How can a small helical protein cover the hydrophobic side chains of a surface that also carries both positive and negative charges? That is the problem posed by this site on a helix-turn-helix transcriptional regulator from Alphaproteobacteria. Every structure and outcome here is computed; nothing has been measured.

Target sequence: MVNQDDDLLRRNKKMPHPTDVHVGHRLREVRIMRGLTQTQLGERLGISFQQVQKYEKGTNRIGSSRLWDMCGILDVPVSFFFEGLGDEKADDEKISRRALQLAKELDRIADDDVKTNFLQLLKVYNTN

Starting binder, 64 residues with two helices: SSLEEEIIKTFRAYLELLEGGFRRIIKAIKEGDEERTEELLEVFERIIRRFERFIRRVERMLNQ

A model of the two together, with the target as the first chain:
């Protein structure tokens, strides 16, 4: 979210930069999907969970070396944190029909061969 | 090409995140942990939406 006076407010060190907020939101999403608590991620990084919270809110800027460590811990490419940057107006408030159908198909899978079934669903999704 | 390699790498990252997330959602449901289930579902849906946007972007690139 960007307002008309954002340039003046950004020079105030209490105002988070939109890029840091975006990266922080991506960090939270990937951490949660990897099943890590803020405390567990902090332990792997050698920092407190409070510092992880600030990173996830965008109130603390993530340095490049710290971001590199996070990519290794979370097993995602660095580009994942910047995906969609500058295109927040395109953020959908609704789940698309295809994504909703994919989620419904995943919910129906009863066995533990989740990866194979998921890949098959994505193959169908890509061919339609 | 380097672009094709980056696309595949990103595609695999999405698959692995969604696979792990799905397993965690099922576990949370079986354990009756409603708060964790809701949090996981919220993030799972956001990742699915971003994955769909990524797929659409790749489709446009391949149709050029």
């Amino acid at each position: 979210m960007v307002n008309q006076d954002d340039d003046l407010l950004r020079r105030n060190k209490k105002m988070p930069h939109p890029t840091d907020v975006h990266v922080g939101h991506r960090l939270r999403e990937v951490r949660i999907m990897r099943g890590l608590t803020q405390t567990q991620l902090g332990e792997r990084l050698g920092i407190s969970f409070q510092q992880v919270q600030k990173y996830e809110k965008g109130t603390n800027r993530i340095g490049s070396s710290r971001l590199w460590d996070m990519c290794g811990i979370l097993d995602v490419p660095v580009s994942f944190f910047f995906e969609g940057l500058g295109d927040e107006k395109a953020d959908d408030e609704k789940i698309s029909r295809r994504a909703l159908q994919l989620a419904k198909e995943l919910d129906r899978i009863a066995d533990d061969d989740v990866k194979t079934n998921f890949l098959q669903l994505l193959k169908v999704y890509n061919t339609n | 090409s380097s672009l094709e390699e980056e696309i595949i790498k990103t595609f695999r990252a999405y698959l692995e995140l969604l696979e792990g997330g799905f397993r965690r959602i099922i576990k949370a449901i079986k354990e009756g942990d409603e708060e964790r289930t809701e949090e996981l579902l919220e993030v799972f849906e956001r990742i699915i939406r971003r994955f769909e946007r990524f797929i659409r972007r790749v489709e446009r690139m391949l149709n050029q």

Each trial makes one or more replacements in the incumbent, the best binder so far.

## Trial 1

Is the F22->V/E39->R/I47->H variant going to bind the target worse?

Prediction: Yes, worse. Binder E39 forms a salt bridge with target R28 and rests against target I32; arginine loses both and puts two positive charges together. Valine gives up binder F22's contacts with target L106, D107 and V114, while histidine settles against target E29 and M33 in a shifted pose. Repulsion and lost packing are both plausible causes.

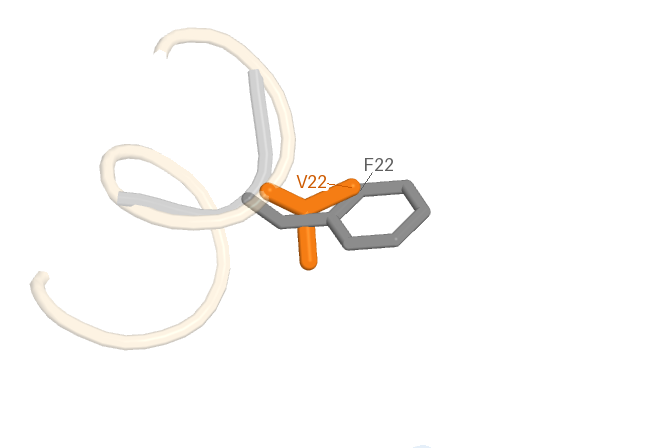
F22->V, with the old side chain gray and the new orange; target residues, blue in close-ups, are too distant to appear here. These views use one predicted model apiece and draw its polar contacts as dashes; some don't hold up in repeat predictions, and the text doesn't count them.

## Trial 2

Relative to the incumbent, would E16->S be expected to raise or lower binding?

Prediction: Raise it, most likely. On the binder's first helix, E16 sits near target D75, another negative charge. Serine removes that pairing and hydrogen-bonds to target R34, and either effect could explain the gain. Nearby, binder A13 gains contact with target V76, and binder L17 with target M33. This variant becomes the incumbent.

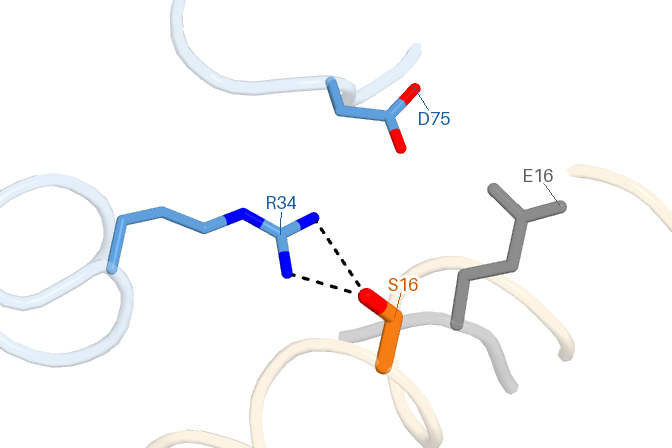
E16->S with target R34 and D75.

## Trial 3

Is F11->Y likely to strengthen binding?

Prediction: No, it is probably neutral. The pose moves, but neither ring at this first-helix position keeps a lasting contact with the target, so the added hydroxyl apparently finds no partner.

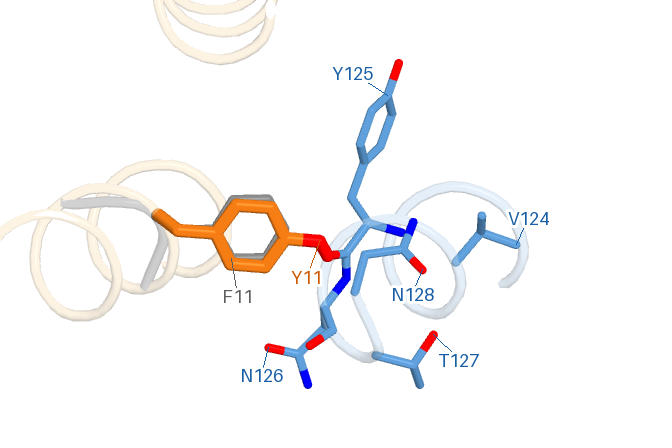
F11->Y with target V124 through N128.

## Trial 4

Is the design a worse binder after S16->R/L41->F/R49->L?

Prediction: Yes, it binds worse. Arginine at binder position 16 forms a salt bridge with target D75, but trades serine's hydrogen bonding to target R34 for a like-charge pairing. On the second helix, F41 remains uninvolved, and L49 extends its position's contact from target I95 to E93 and K94. The binder moves, and its E6 loses a hydrogen bond to target S79. The trade at position 16 is a reasonable suspect, though untested alone.

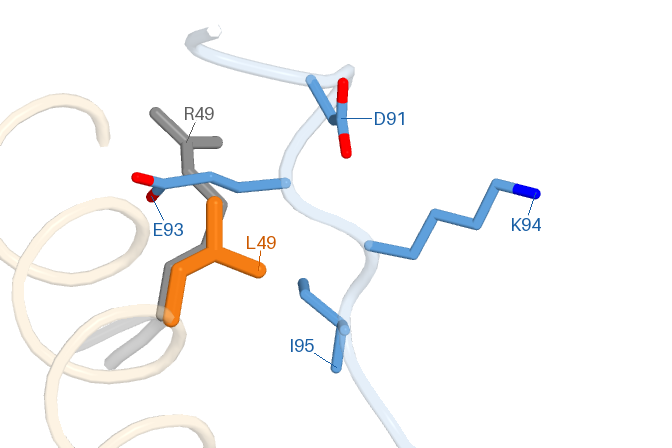
R49->L with target D91, E93, K94 and I95.

## Trial 5

Claim: the E6->S/Y14->N/E45->Q variant and the incumbent bind about equally. True or false?

Prediction: False; the variant binds worse. Both shortened first-helix side chains lose hydrogen bonds, position 6 to target S79 and position 14 to target E83, although asparagine still touches target F80. Glutamine at binder position 45 gains packing against target I95, which seems insufficient compensation.

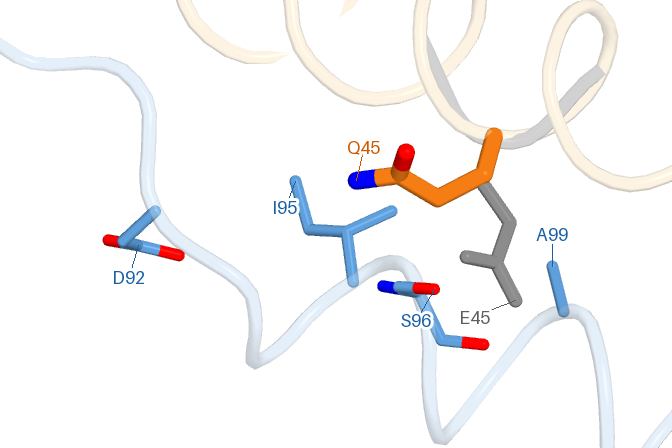
E45->Q with target D92, I95, S96 and A99.

## Trial 6

Is the I7->L/L17->W/L18->Y variant going to bind worse?

Prediction: Yes, far worse. The variant cannot be placed reliably on the target, so its contacts are unknown. In the incumbent, I7 and L18 have no regular target partners, whereas L17 nestles among target V30, M33, R34, V76 and F80. Tryptophan may be too large for that pocket, though the other replacements could contribute.

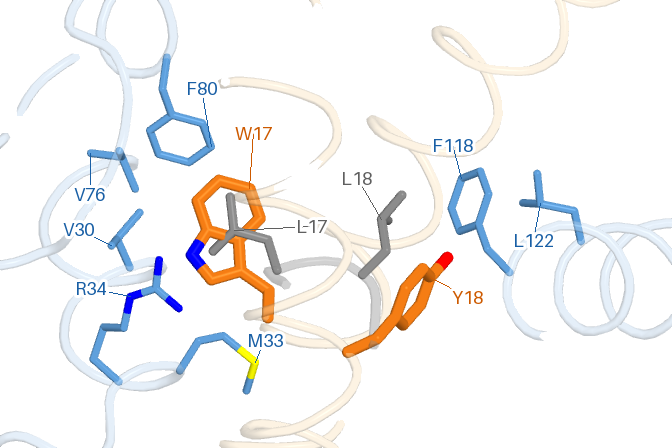
L17->W/L18->Y with target V30, M33, R34, V76, F80, F118 and L122.

## Trial 7

Would L15->F/E19->Y/R57->K be expected to raise or lower binding?

Prediction: Neither; binding likely stays unchanged. From previously uninvolved first-helix positions, binder F15 grazes target L122 and N126, and binder Y19 lies against target L119. Lysine preserves the salt bridge from binder position 57 to target D87. Extra contact does not necessarily improve a design, and the E16->S design remains the incumbent.

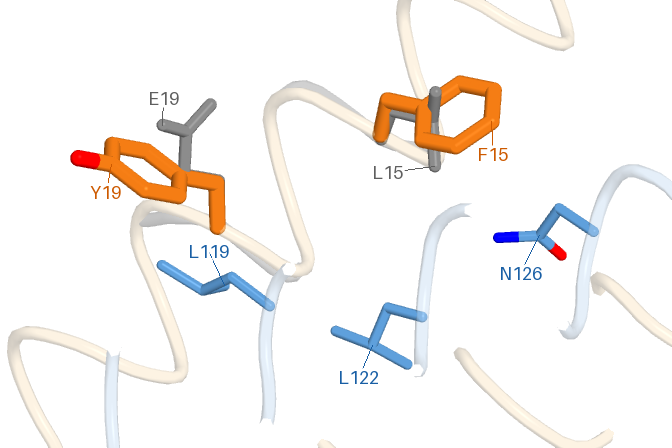
L15->F/E19->Y with target L119, L122 and N126.

## Trial 8

Is I55->M likely to strengthen binding?

Prediction: No, it probably makes no difference. Neither side chain at this second-helix position consistently reaches the target, so exchanging one hydrophobic residue for another presumably matters little.

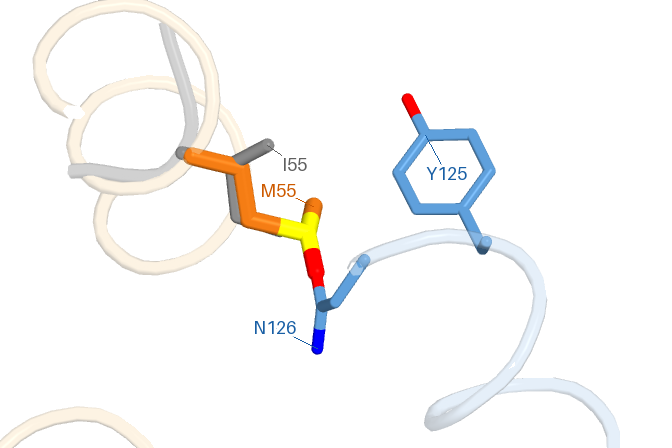
I55->M with target Y125 and N126.

## Trial 9

Does T10->I/F22->L/R24->H make a worse binder than the incumbent?

Prediction: No, it binds better. All three replacements lie on the first helix, and the pose adjusts. Binder position 10 moves its packing from target F80 to E83. Binder L22 reaches target L106, whereas F22 has no lasting contact in the incumbent. Histidine keeps arginine's contacts with target R34 and G35 but drops the hydrogen bond to the target's M33 backbone. Binder L40 also gains target I32. Better hydrophobic fit may explain the result, but no replacement can be credited alone. All three carry forward.

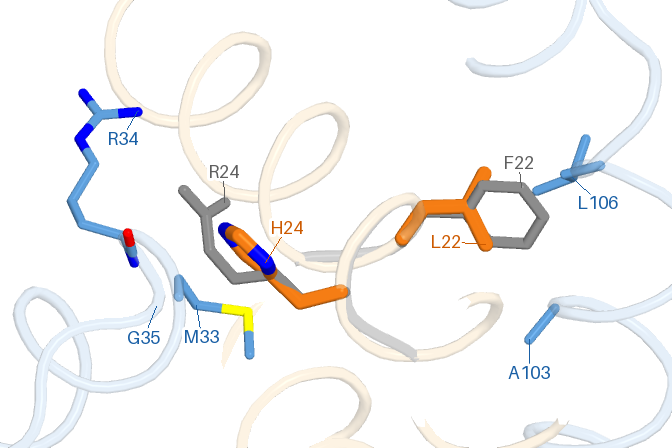
R24->H/F22->L with target M33, R34, G35, A103 and L106.

## Trial 10

Claim: the L17->F variant and the incumbent bind about equally. True or false?

Prediction: False; the variant binds far worse. Phenylalanine touches the same target residues as leucine: V30, M33, R34, V76 and F80. The contacts alone therefore do not explain the loss. The likely issue is shape: a pocket suited to branched leucine may fit a larger, flat ring poorly, consistent with the tryptophan in trial 6.

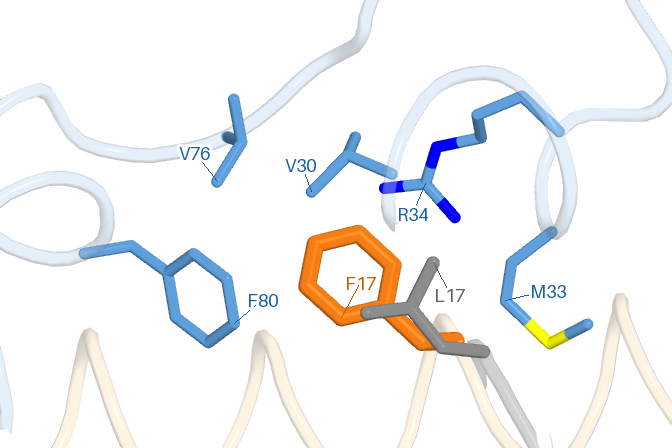
L17->F with target V30, M33, R34, V76 and F80.

## Trial 11

Is the S16->T/R23->G/R46->A variant going to bind worse?

Prediction: No, about equally. Threonine retains a hydroxyl and serine's hydrogen bonding to target R34, while binder position 23 stays out of contact. Alanine removes binder R46's positive charge from beside target R28 but only brushes target E29. That relief may be small, or offset by packing lost as the pose changes.

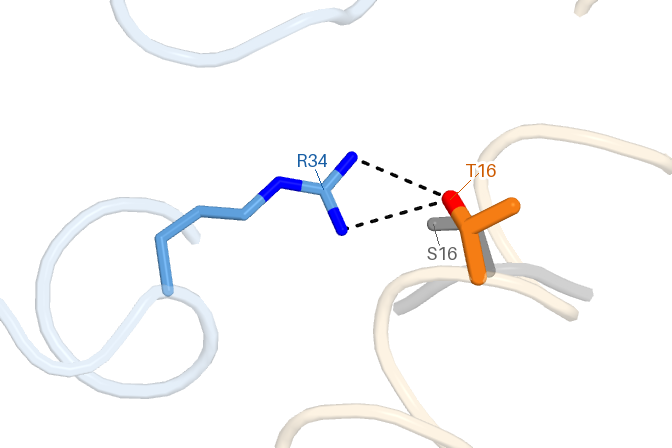
S16->T with target R34.

## Trial 12

Relative to the incumbent, would E45->N/R46->I/I47->M raise or lower binding?

Prediction: Raise it, most likely. On the binder's second helix, position 45 gives up a marginal contact with target Y125. Isoleucine removes the like charge near target R28 and rests against target E29, while binder E42 gains a salt bridge to that same R28. Methionine keeps contact with target E29 and exchanges target M33 for F80. Since charge removal brings no net gain in trial 11, the new packing or salt bridge probably matters. The three replacements enter the incumbent together, their shares unresolved.

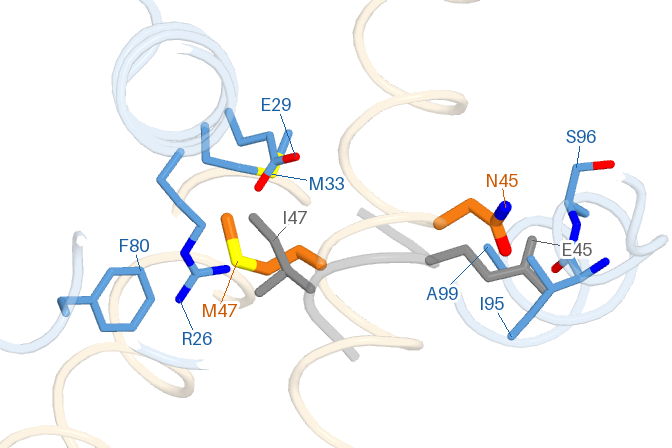
I47->M/E45->N with target R26, E29, M33, F80, I95, S96 and A99.

## Trial 13

Is N45->Y likely to strengthen binding?

Prediction: No, it is probably neutral. Although the binder repositions, neither asparagine nor tyrosine holds a target contact, suggesting that this second-helix position has room for very different side chains.

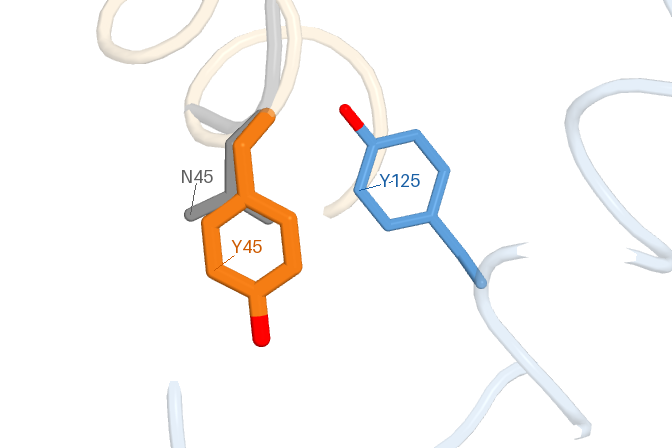
N45->Y with target Y125.

## Trial 14

Is the design a worse binder after Y14->G/S16->E/F51->W?

Prediction: Yes, it binds worse. Glycine loses binder Y14's hydrogen bonds to target R26 and E83 and most of its contact with target F80; it also tends to destabilize helices. Glutamate forfeits the hydrogen bond to target R34 and returns a negative charge near target D75. Binder position 51 stays uninvolved. Both first-helix replacements plausibly hurt, in line with trials 2 and 5.

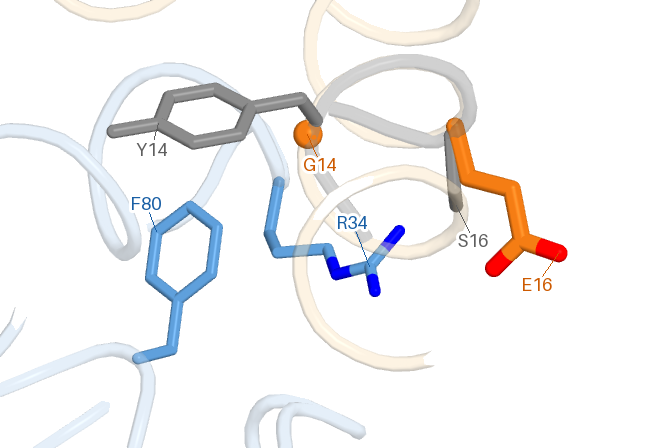
Y14->G/S16->E with target R34 and F80.

## Trial 15

Claim: the E19->I/H24->L/R36->Q variant and the incumbent bind about equally. True or false?

Prediction: True, about equally. Binder position 19 loses its contact with target V114, and position 36 its faint touch on target G35. Leucine cannot make histidine's hydrogen bond to the target's R34 backbone, but lies against target M33 and G35. That bond appears dispensable, perhaps because packing substitutes for it.

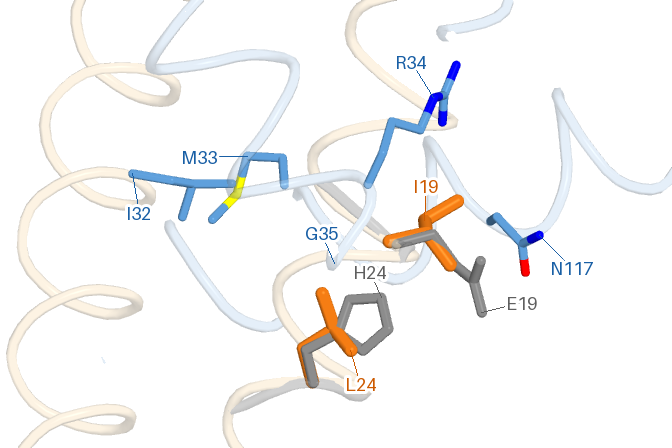
H24->L/E19->I with target I32 through G35 and N117.

## Trial 16

Is the A13->L/F44->V/I48->M variant going to bind worse?

Prediction: Yes, far worse. Binder A13 sits against target F80; leucine meets target P77 instead. The pose changes, detaching binder E6 from target S79 and binder K9 from target P77. Valine still touches target M33, but methionine loses binder I48's contacts with target L102 and Y125. Bulk at position 13 may pry the first helix away, though the second-helix replacements could matter as much.

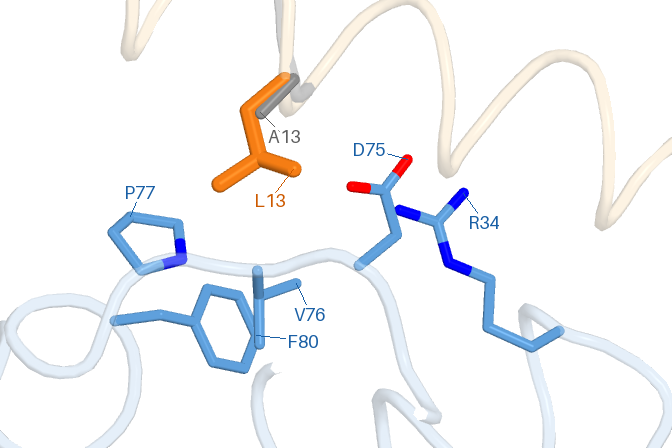
A13->L with target R34, D75, V76, P77 and F80.

## Trial 17

Would R23->K/R49->K/R50->Y be expected to raise or lower binding?

Prediction: Neither; it likely leaves binding unchanged. Binder position 23 remains out of contact, and position 49 switches from target E93 to I95. Tyrosine sheds both binder R50's salt bridge to target E29 and its like-charge pairing with target R26, and lies against target H22, R26 and G84. Gains and losses may cancel.

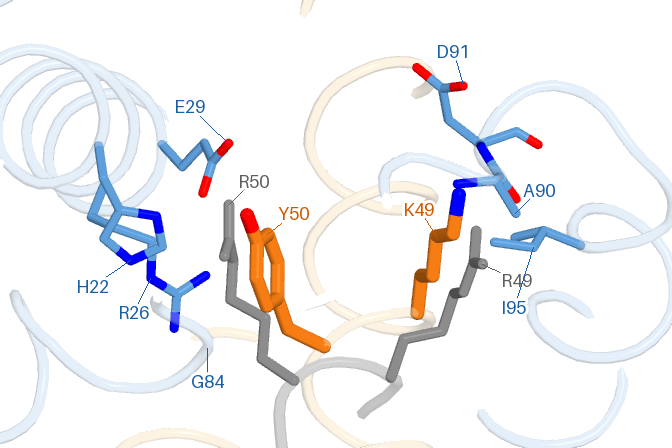
R50->Y/R49->K with target residues including H22, R26, E29, G84 and I95.

## What the target wants

The best design comes from trial 12. It carries T10->I/E16->S/F22->L/R24->H/E45->N/R46->I/I47->M and is predicted to bind far better than the start, with a confidently modelled interface.

Final sequence: SSLEEEIIKIFRAYLSLLEGGLRHIIKAIKEGDEERTEELLEVFNIMIRRFERFIRRVERMLNQ

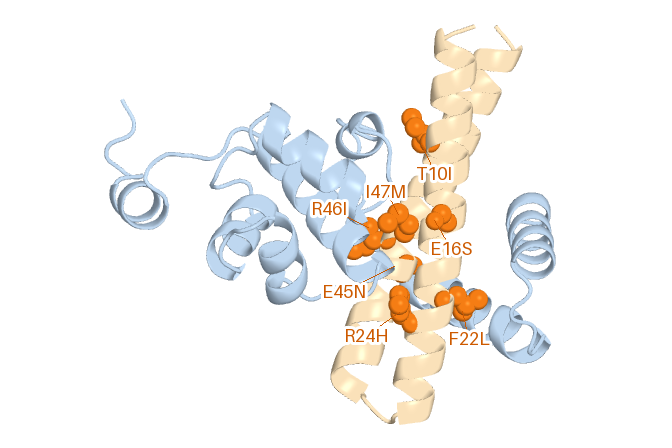
The final complex, with the target pale blue, the binder pale orange and side chains that differ from the start as orange spheres.

The predictions favor a first helix fitted closely around target R34 and F80. Single replacements give the clearest evidence: leucine at binder position 17 for the largely hydrophobic pocket, and serine at 16 for hydrogen bonding to target R34. Combined replacements suggest that threonine also serves at 16, and support keeping binder A13 small, Y14 aromatic and able to hydrogen-bond, and E6 within reach of target S79. Binder I10 and L22 belong to a favored combination.

On the second helix, also judged from combinations, the predictions favor acidic binder E39 and E42 beside target R28, with hydrophobic F44, I46, M47 and I48 supplying packing. They give little reward for changes at binder positions 11, 45 or 55. They argue against either charge at binder position 16, probably against a positive charge at 39, bulk at 13 or a shortened side chain at 14, and most clearly against an aromatic ring at 17.